Antibody replacements on the helical face of a bacterial monooxygenase family protein

An arginine stands beside a glutamate on one helix of the target, an antibiotic biosynthesis monooxygenase family protein from Desulfobacteraceae. The binder is an antibody Fv that covers this helix and a neighboring one. Every structure and binding outcome described here is computed, not measured.

Target sequence: MPVKVVIKRKFKNPDIPKISQMLVQARTNAMHEQGYISSETLRGCENPNEIVVLSMWEEKKDWDNFKDCSTRRELEAVFAEMLEAPAEAVVYRMGMGAP

Starting design: VH: QVQLQQSDAELVKPGASVKISCKASGYTFTLYFTHWAKQKPEQGLEWIGYISLSDGDTKYNEKFKGKATLTADKSSSTAYMQLNSLTSEDSAVYFCKRLFFDHWGQGTTLTVSS VL: DIQMTQSPASLSVSVGETVTITCRASENIFDNLAWYQQKQGKSPQLLVYAAKNLEDGVPSRFSGSGSGTQYSLKINSLQSEDFGSYYCQHYFKSRHTFGGGTRLEIK

Predicted structure:
């Protein structure tokens, strides 16, 4: 069952070139994990310090495996020093169930 | 400013154990991995392993399993490496480090001498 | 384990020259590579992370490049303060291996 992962980050004083390069590395790492489908990066129109990453995975367990790997966790720790508050991450199932 | 402060140099006898500390400041310690590396004089750097300060997760280079034990104390923001059954081959400078910032400890020189 | 082969082992060059140091990984590390500089008696200092991202405060004469299994560190217009040892390190799949190092000596 495919899932979509939404990660919202609000940066307190963004170094956009550095953040962009870190996000590219995160995507490169994710692309080589089992179950990766796609991702995209969005920047807030009203608050350009807000960056949202949407990713799609074949199964929730595929995201859980990547989420918990040390390479991702270490990169997330670097991001954490740059944020106003902890990143918000939410996982959604694709589609609606029968009403 | 991020700093990693290691314990002082050690002079010990073969067969003893030693515990080297690495105290972190200037960042959220529970979100970071502390890596350890060994450097002998004429030789390069060897990765020993890491410990996650947030949950105690560890990983070791197979060469150092049984030799090194990594622990952490969240309340003091301190990571520890214990080296057991010391021999002259364990004489080296040992570093703690983070991965992505220029944050290495200053090094702890261990001398194992009969 | 992923082996890192670094070359050259040592290099003697003059100030103002351009130097290239290489690292080859035994398998794809997907740009999970760092470069460090170490001065005699000091701890290593990060120069480059994620293969090509220059750490803050590192002079622009340093640059990292490469992908897959082949990576390079380039020093343009070498300065006298650039002597020392240089190491690459991969950090892919939660394991870390250093290259054998390159001793850079300034004539």
């Amino acid at each position: 069952m495919p899932v979509k992962v939404v990660i919202k980050r609000k940066f307190k004083n963004p170094d956009i070139p550095k953040i962009s390069q870190m996000l590219v590395q995160a995507r490169t790492n994710a692309m080589h994990e089992q179950g990766y489908i796609s991702s995209e990066t969005l920047r807030g129109c009203e608050n350009p310090n807000e960056i949202v990453v949407l990713s799609m995975w074949e199964e929730k367990k595929d995201w859980d495996n990547f989420k918990d790997c040390s390479t991702r966790r270490e990169l997330e720790a670097v991001f954490a020093e740059m944020l106003e508050a902890p990143a918000e991450a939410v996982v959604y199932r694709m589609g609606m169930g029968a009403p | 400013q991020v700093q990693l402060q290691q314990s002082d140099a050690e002079l010990v006898k073969p067969g003893a154990s030693v515990k080297i500390s690495c105290k972190a400041s200037g960042y959220t310690f529970t979100l970071y991995f502390t890596h350890w590396a060994k450097q002998k004089p004429e030789q390069g750097l060897e990765w020993i392993g890491y410990i996650s300060l947030s949950d105690g997760d560890t990983k070791y280079n197979e060469k150092f399993k049984g030799k090194a034990t990594l622990t952490a104390d969240k309340s003091s923001s301190t990571a520890y490496m214990q080296l057991n059954s010391l021999t002259s081959e364990d004489s080296a400078v040992y570093f703690c480090k983070r991965l992505f910032f220029d944050h290495w400890g200053q090094g702890t020189t261990l001398t194992v001498s009969s | 384990d992923i082996q890192m082969t670094q070359s050259p082992a040592s290099l003697s060059v003059s100030v103002g020259e351009t130097v290239t140091i290489t690292c080859r990984a035994s398998e794809n590390i997907f740009d999970n590579l760092a470069w460090y500089q170490q001065k005699q008696g000091k701890s290593p200092q990060l120069l480059v992370y994620a293969a090509k991202n220059l750490e803050d405060g590192v002079p622009s004469r340093f640059s990292g490049s490469g992908s897959g299994t082949q990576y390079s560190l380039k020093i343009n217009s070498l300065q006298s303060e650039d002597f020392g040892s240089y190491y690459c390190q991969h950090y892919f799949k939660s394991r870390h291996t250093f290259g054998g190092g390159t001793r850079l000596e300034i004539k």

Binder residues are marked HC (heavy chain) or LC (light chain) and numbered sequentially along each chain. Unmarked residues, such as that pair, Arg73 and Glu74, belong to the target. Each variant is built on and compared with the reference, the best design so far.

Q: HC Leu31 in CDR-H1 rests on Ala77, HC Phe33 lies against Ser70, Arg73 and Glu74, and LC Glu55 grazes Lys18. Is the binder worse after HC Leu31Met, HC Phe33Asn and LC Glu55Gln?

A: Yes, it is predicted to bind worse, and it has no reliable placement on the target. Losing the aromatic ring is a plausible cause, but the three replacements cannot be separated.

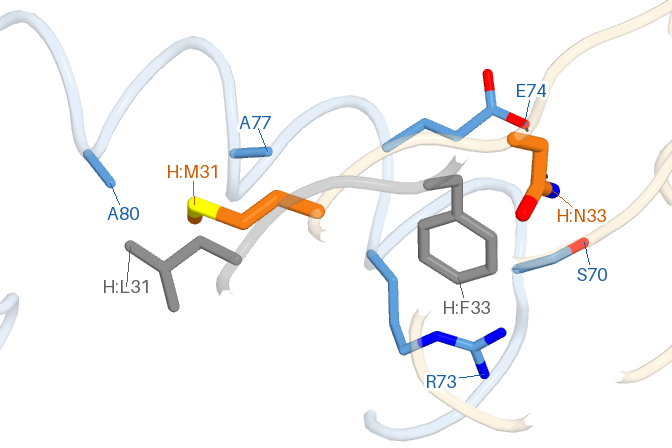
HC Phe33Asn and HC Leu31Met are shown near Ser70, Arg73, Glu74, Ala77 and Ala80, with old side chains gray, new ones orange and target residues blue. Only one of the repeated predictions is pictured each time, with dashes for its possible hydrogen bonds; the text follows the consensus of the predictions, so the two can differ.

Q: HC Thr28 in CDR-H1 only brushes Glu81. Does HC Thr28Met retain, exceed or fall short of the reference's binding?

A: It is predicted to retain it. The methionine finds no lasting contact, suggesting that this edge position contributes little. The reference stays.

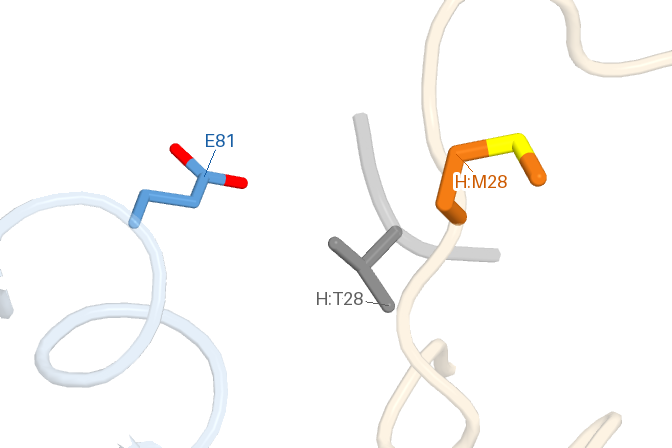
HC Thr28Met is shown with Glu81.

Q: LC Asn32 in CDR-L1 hydrogen-bonds to Asn29. How would LC Asn32Thr change the interaction?

A: It is expected to weaken it, and the modelled pose becomes uncertain. Threonine is shorter and branches near the backbone, so it may not reach the partner that the amide does.

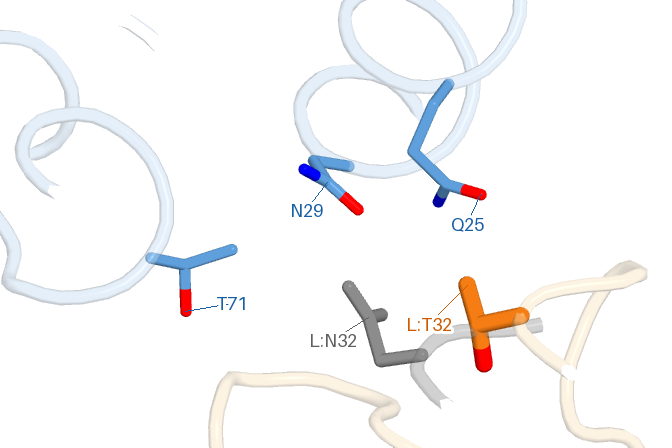
LC Asn32Thr is shown with Gln25, Asn29 and Thr71.

Q: HC Gly26 has no stable contact, HC Phe33 covers Ser70, Arg73 and Glu74, and LC Asn53 leans on Gln21. With HC Gly26Trp, HC Phe33Asp and LC Asn53Ser swapped in, does the binder hold on differently?

A: Yes, its predicted hold is much weaker, with no dependable pose. An aspartate in place of the ring could repel Glu74, though either of the other replacements might share the blame.

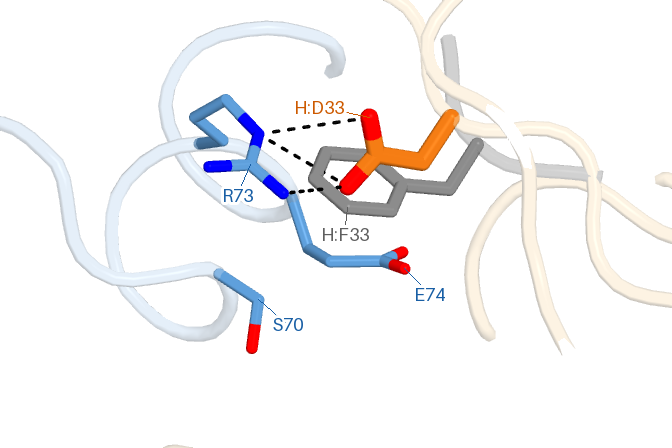
HC Phe33Asp is shown with Ser70, Arg73 and Glu74.

Q: LC Ser94 in CDR-L3 hydrogen-bonds to the side chain and backbone of Ser70. Does LC Ser94Tyr make a better binder?

A: No, the prediction is a worse one, without a settled position. Tyrosine keeps a hydroxyl but carries it much farther out, on a ring that may not fit here.

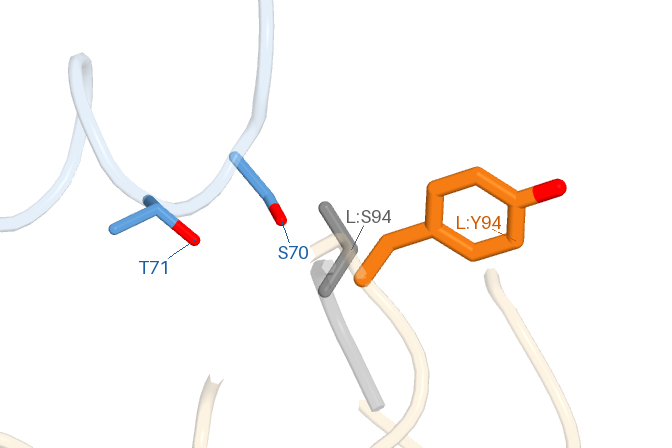
LC Ser94Tyr is shown with Ser70 and Thr71.

Q: Would LC Ser94Met, at the same serine bonded to Ser70, compromise the hold?

A: Yes, severely in the prediction, and again no trustworthy pose emerges. Methionine is flexible but has no hydroxyl. Together, the two variants suggest that this spot suits a small polar side chain.

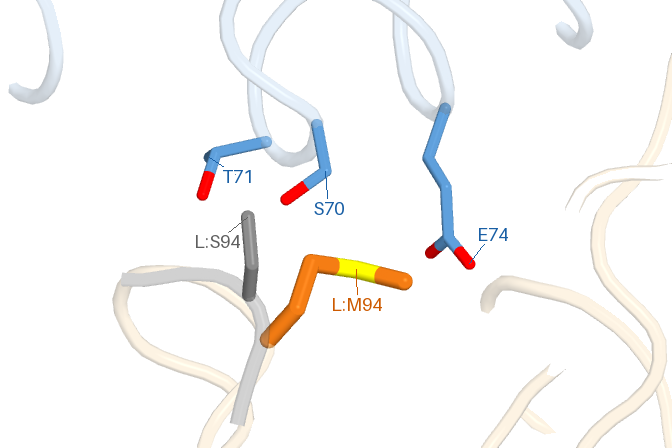
LC Ser94Met is shown with Ser70, Thr71 and Glu74.

Q: HC Leu99 in CDR-H3 presses on Glu74, and LC Asn53 on Gln21. LC Phe30 lies against His32 and bonds to Gln25 through its backbone. Is the binder worse after HC Leu99Gly, LC Phe30Tyr and LC Asn53Ile?

A: Yes, predicted binding is worse and the placement is unresolved. Glycine removes the side chain that meets Glu74 and may loosen the loop, but this variant alone cannot assign the cause.

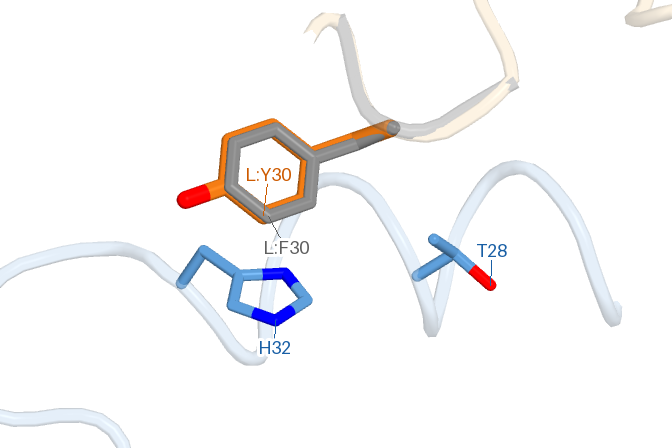
LC Phe30Tyr is shown with Thr28 and His32.

Q: LC Asn53 in CDR-L2 touches only Gln21. Does LC Asn53Ile by itself retain, exceed or fall short of the reference's binding?

A: It is predicted to exceed it, and this variant becomes the reference. Isoleucine contacts Lys18 and Met22 as well as Gln21, probably because a hydrophobic side chain suits the methionine and the carbon stretches of its neighbors. Elsewhere, HC Phe101 gains Ala77 and Glu81, and HC Tyr50 gains a hydrogen bond to Ser70. The previous variant's loss therefore probably comes from its other replacements.

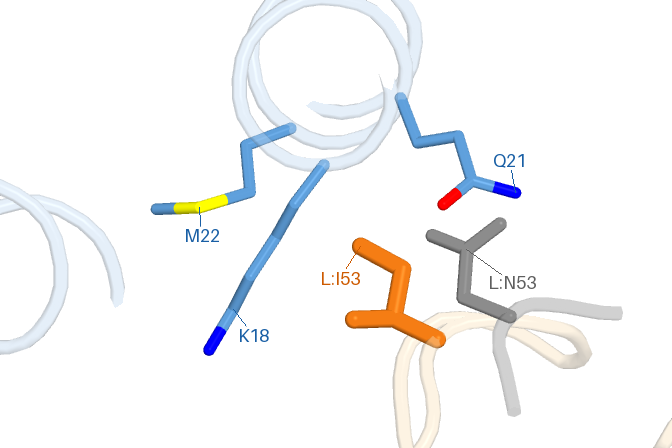
LC Asn53Ile is shown with Lys18, Gln21 and Met22.

Q: HC Ser52 now just skims Arg73, HC Leu99 sits on Glu74, and LC His96 has no regular partner. How would HC Ser52Tyr, HC Leu99Ser and LC His96Arg change the interaction?

A: They are predicted to weaken it greatly, leaving no credible pose. Two side chains grow and one shrinks, so crowding and lost packing are both possible.

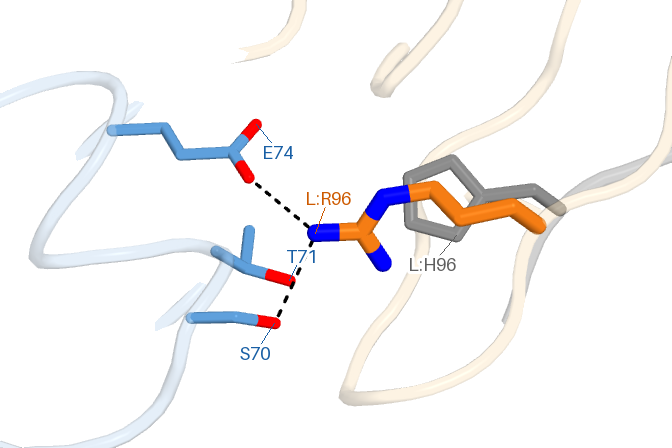
LC His96Arg is shown with Ser70, Thr71 and Glu74.

Q: If we swap in only HC Leu99Ser, changing the leucine that meets Glu74, does the binder hold on differently?

A: Yes, it loses much of its computed hold and cannot be placed reliably. This replacement alone could account for the preceding result. Leucine probably fills space against the carbon part of Glu74 that serine, like glycine earlier, would leave empty.

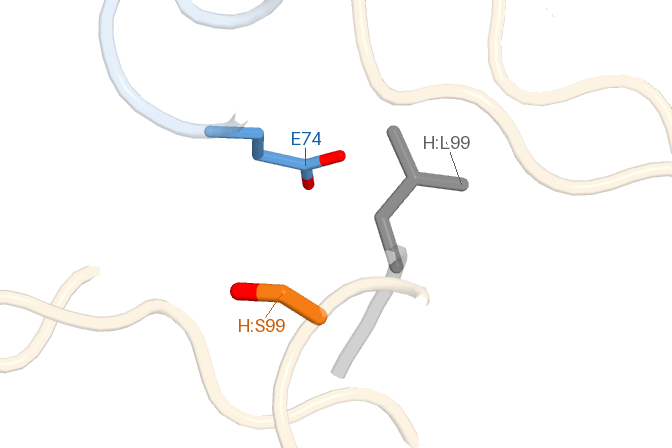
HC Leu99Ser is shown with Glu74.

Q: LC Asn32 still hydrogen-bonds to Asn29. Does LC Asn32Ser make a better binder?

A: No, it is modelled as a worse one. Serine bonds to Gln25 instead, and the pose shifts. Some new contacts form, but LC Phe30 loses its backbone bond to Gln25 and HC Phe100 leaves Glu74. As with threonine, a short hydroxyl side chain seems a poor substitute for the amide.

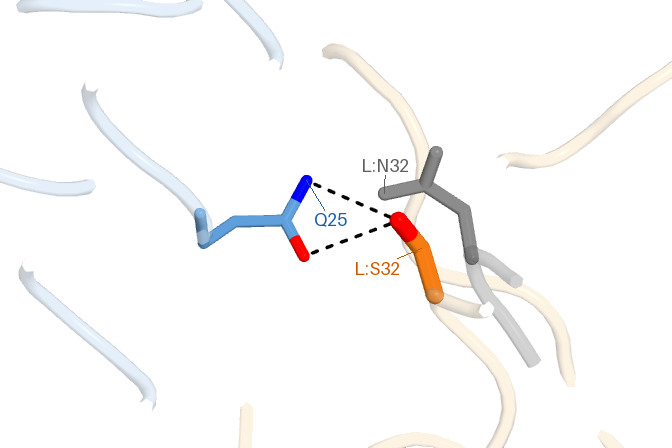
LC Asn32Ser is shown with Gln25, with the old binder overlaid on the new pose.

Q: HC Arg98 grazes Ala77, and LC Asn32 bonds to Asn29. LC Phe30 rests on Thr28 and His32, with its backbone bonded to Gln25. Would HC Arg98Asp, LC Phe30Leu and LC Asn32Asp compromise the hold?

A: Yes, the predicted loss is large and the pose indeterminate. The variant removes a ring and adds two negative charges against a site containing Glu74 and Glu81. Any of these changes could matter.

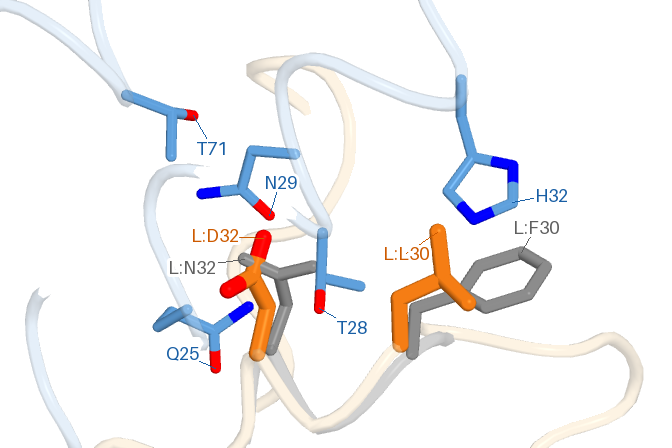
LC Phe30Leu and LC Asn32Asp are overlaid on the reference pose with Gln25, Thr28, Asn29, His32 and Thr71.

Q: HC Tyr50 in CDR-H2 both lies against Ser70 and hydrogen-bonds to it. Is the binder worse after HC Tyr50Leu?

A: Yes, it is predicted to bind far worse. Leucine still touches Ser70 but cannot make the bond, and LC Ser94 loses a hydrogen bond to Thr71. The tyrosine's bond does not appear in every design, so its ring may matter as much as its hydroxyl.

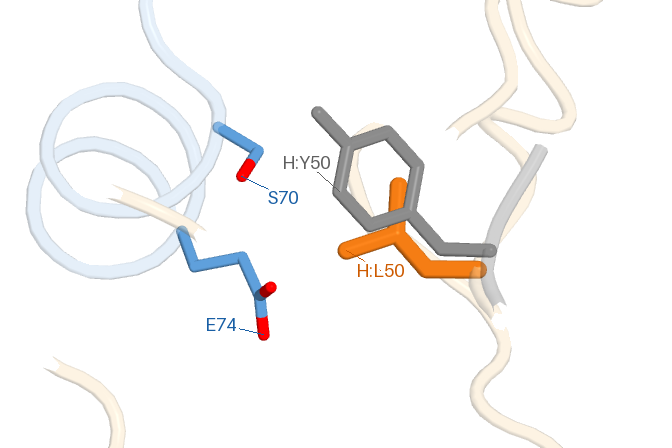
HC Tyr50Leu is shown with Ser70 and Glu74.

Q: HC Asp55 in CDR-H2 forms a salt bridge with Arg73. Does HC Asp55Tyr retain, exceed or fall short of the reference's binding?

A: It falls far short in the prediction. Tyrosine touches and hydrogen-bonds to both Asp68 and Arg73, but the charge pairing is gone and HC Tyr50 comes away from Ser70. The added neutral contacts apparently cannot make up for those losses.

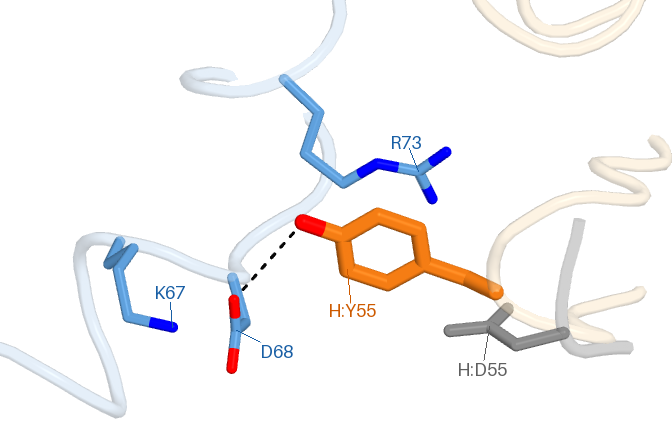
HC Asp55Tyr is shown with Lys67, Asp68 and Arg73.

Q: In the current reference, HC Leu31 rests on Arg73, HC Ser52 barely reaches it, and LC Phe92 has no steady partner. How would HC Leu31Lys, HC Ser52Tyr and LC Phe92Ser change the interaction?

A: They are predicted to strengthen it, and all three pass into the new reference. HC Tyr52 lies against Arg73, while HC Lys31 and LC Ser92 make no lasting contact. LC Asn32 gains a bond to Gln25, and LC Ser94 loses its bonds to Thr71. An aromatic ring is a good chemical match for arginine, but no variant isolates its contribution.

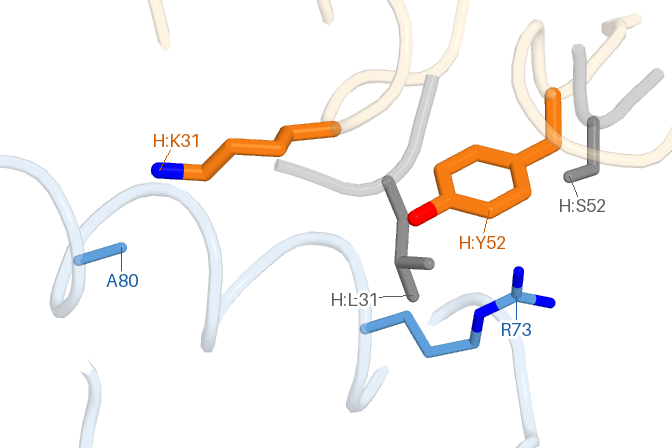
HC Ser52Tyr and HC Leu31Lys are shown with Arg73 and Ala80.

Q: LC Ala50 in CDR-L2 sits against Gln25. If we swap in LC Ala50Leu, does the binder hold on differently?

A: Not really; the computed hold is about the same. Leucine also touches Gln25, while LC Ile53 loses Met22 and LC Asp56 loses a salt bridge to Lys18. The extra bulk seems to be tolerated without benefit, and the alanine stays.

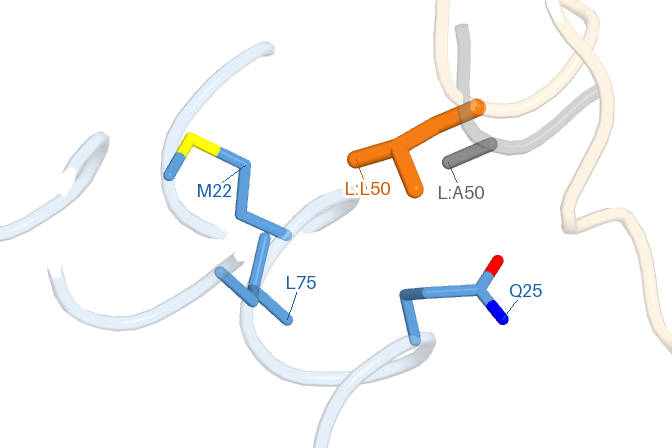
LC Ala50Leu is shown with Met22, Gln25 and Leu75.

Q: HC Phe100 in CDR-H3 lies on Glu74, Leu75 and Val78. Does HC Phe100Leu make a better binder?

A: Yes, it is predicted to, and it is carried forward. Leucine keeps Glu74 and Val78 but gives up Leu75. LC Tyr49 now reaches Val78, and the backbone of LC Lys93 bonds to Thr71. A smaller hydrophobic side chain may let the light chain settle closer.

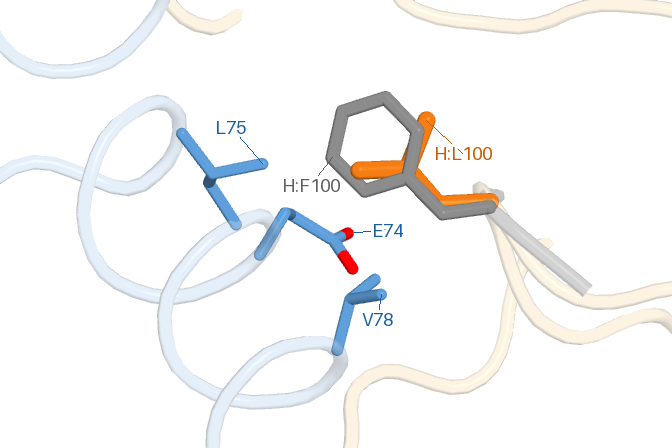
HC Phe100Leu is shown with Glu74, Leu75 and Val78.

Q: LC Ile53 nestles against Lys18, Gln21 and Met22. Would LC Ile53Trp compromise the hold?

A: Yes, the expected loss is large. Tryptophan keeps only Gln21. HC Phe29 picks up Glu84, but HC Tyr32 loses Ala77 and Glu81, and HC Phe101 loses Ala77. The ring is probably too bulky for the patch and disturbs the wider fit.

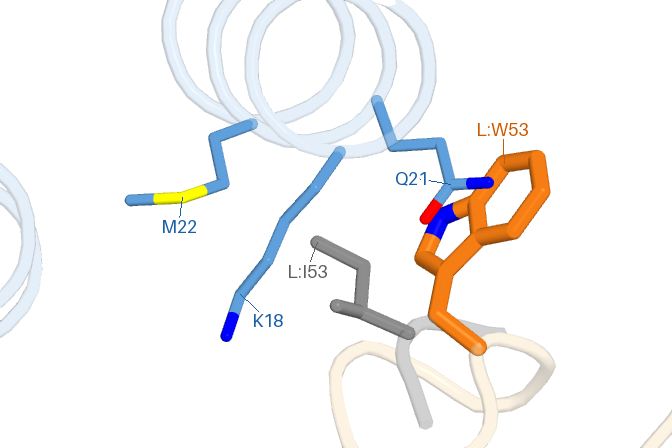
LC Ile53Trp is shown with Lys18, Gln21 and Met22.

The best design overall carries HC Leu31Lys, HC Ser52Tyr, HC Phe100Leu, LC Asn53Ile and LC Phe92Ser. It is predicted to bind far better than the starting design, with a confidently modelled interface.

Final design: VH: QVQLQQSDAELVKPGASVKISCKASGYTFTKYFTHWAKQKPEQGLEWIGYIYLSDGDTKYNEKFKGKATLTADKSSSTAYMQLNSLTSEDSAVYFCKRLLFDHWGQGTTLTVSS VL: DIQMTQSPASLSVSVGETVTITCRASENIFDNLAWYQQKQGKSPQLLVYAAKILEDGVPSRFSGSGSGTQYSLKINSLQSEDFGSYYCQHYSKSRHTFGGGTRLEIK

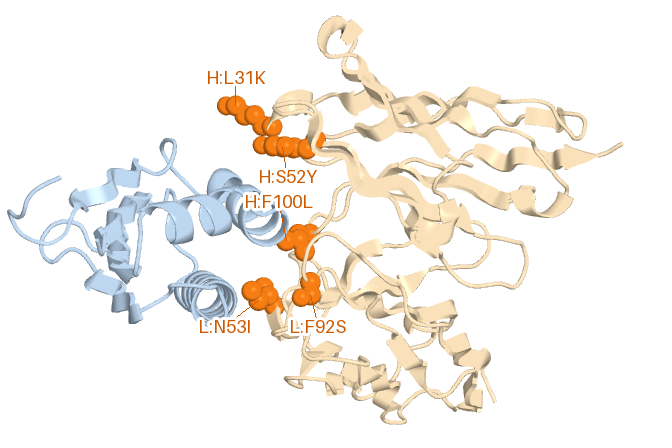
The final complex is shown with the target pale blue, the binder pale orange and the side chains that differ from the start as orange spheres.

Around Arg73, the predictions favor negative charge flanked by aromatic rings. HC Asp55 and HC Asp57 supply salt bridges, HC Phe33 and HC Tyr52 lie against the arginine, and HC Tyr50 covers nearby Ser70. Of these, only HC Asp55 and HC Tyr50 are tested singly, and replacing either is costly in the models.

Along Glu74, Ala77, Val78 and Glu81, the favored surface is largely hydrophobic: leucines at HC 99 and HC 100, then HC Phe101. HC His35 and HC Tyr32 add hydrogen bonds to the two glutamates. On the other helix, the predictions favor an amide at LC 32 for Asn29 and Gln25, and a medium-sized hydrophobic side chain at LC 53 for Lys18, Gln21 and Met22.

The predictions argue against shrinking HC Leu99, shortening LC Asn32, neutralizing HC Asp55 with tyrosine, removing the ring of HC Tyr50, enlarging LC Ser94 or putting tryptophan at LC 53. They favor side chains whose size and charge match their patch of the target over added bulk.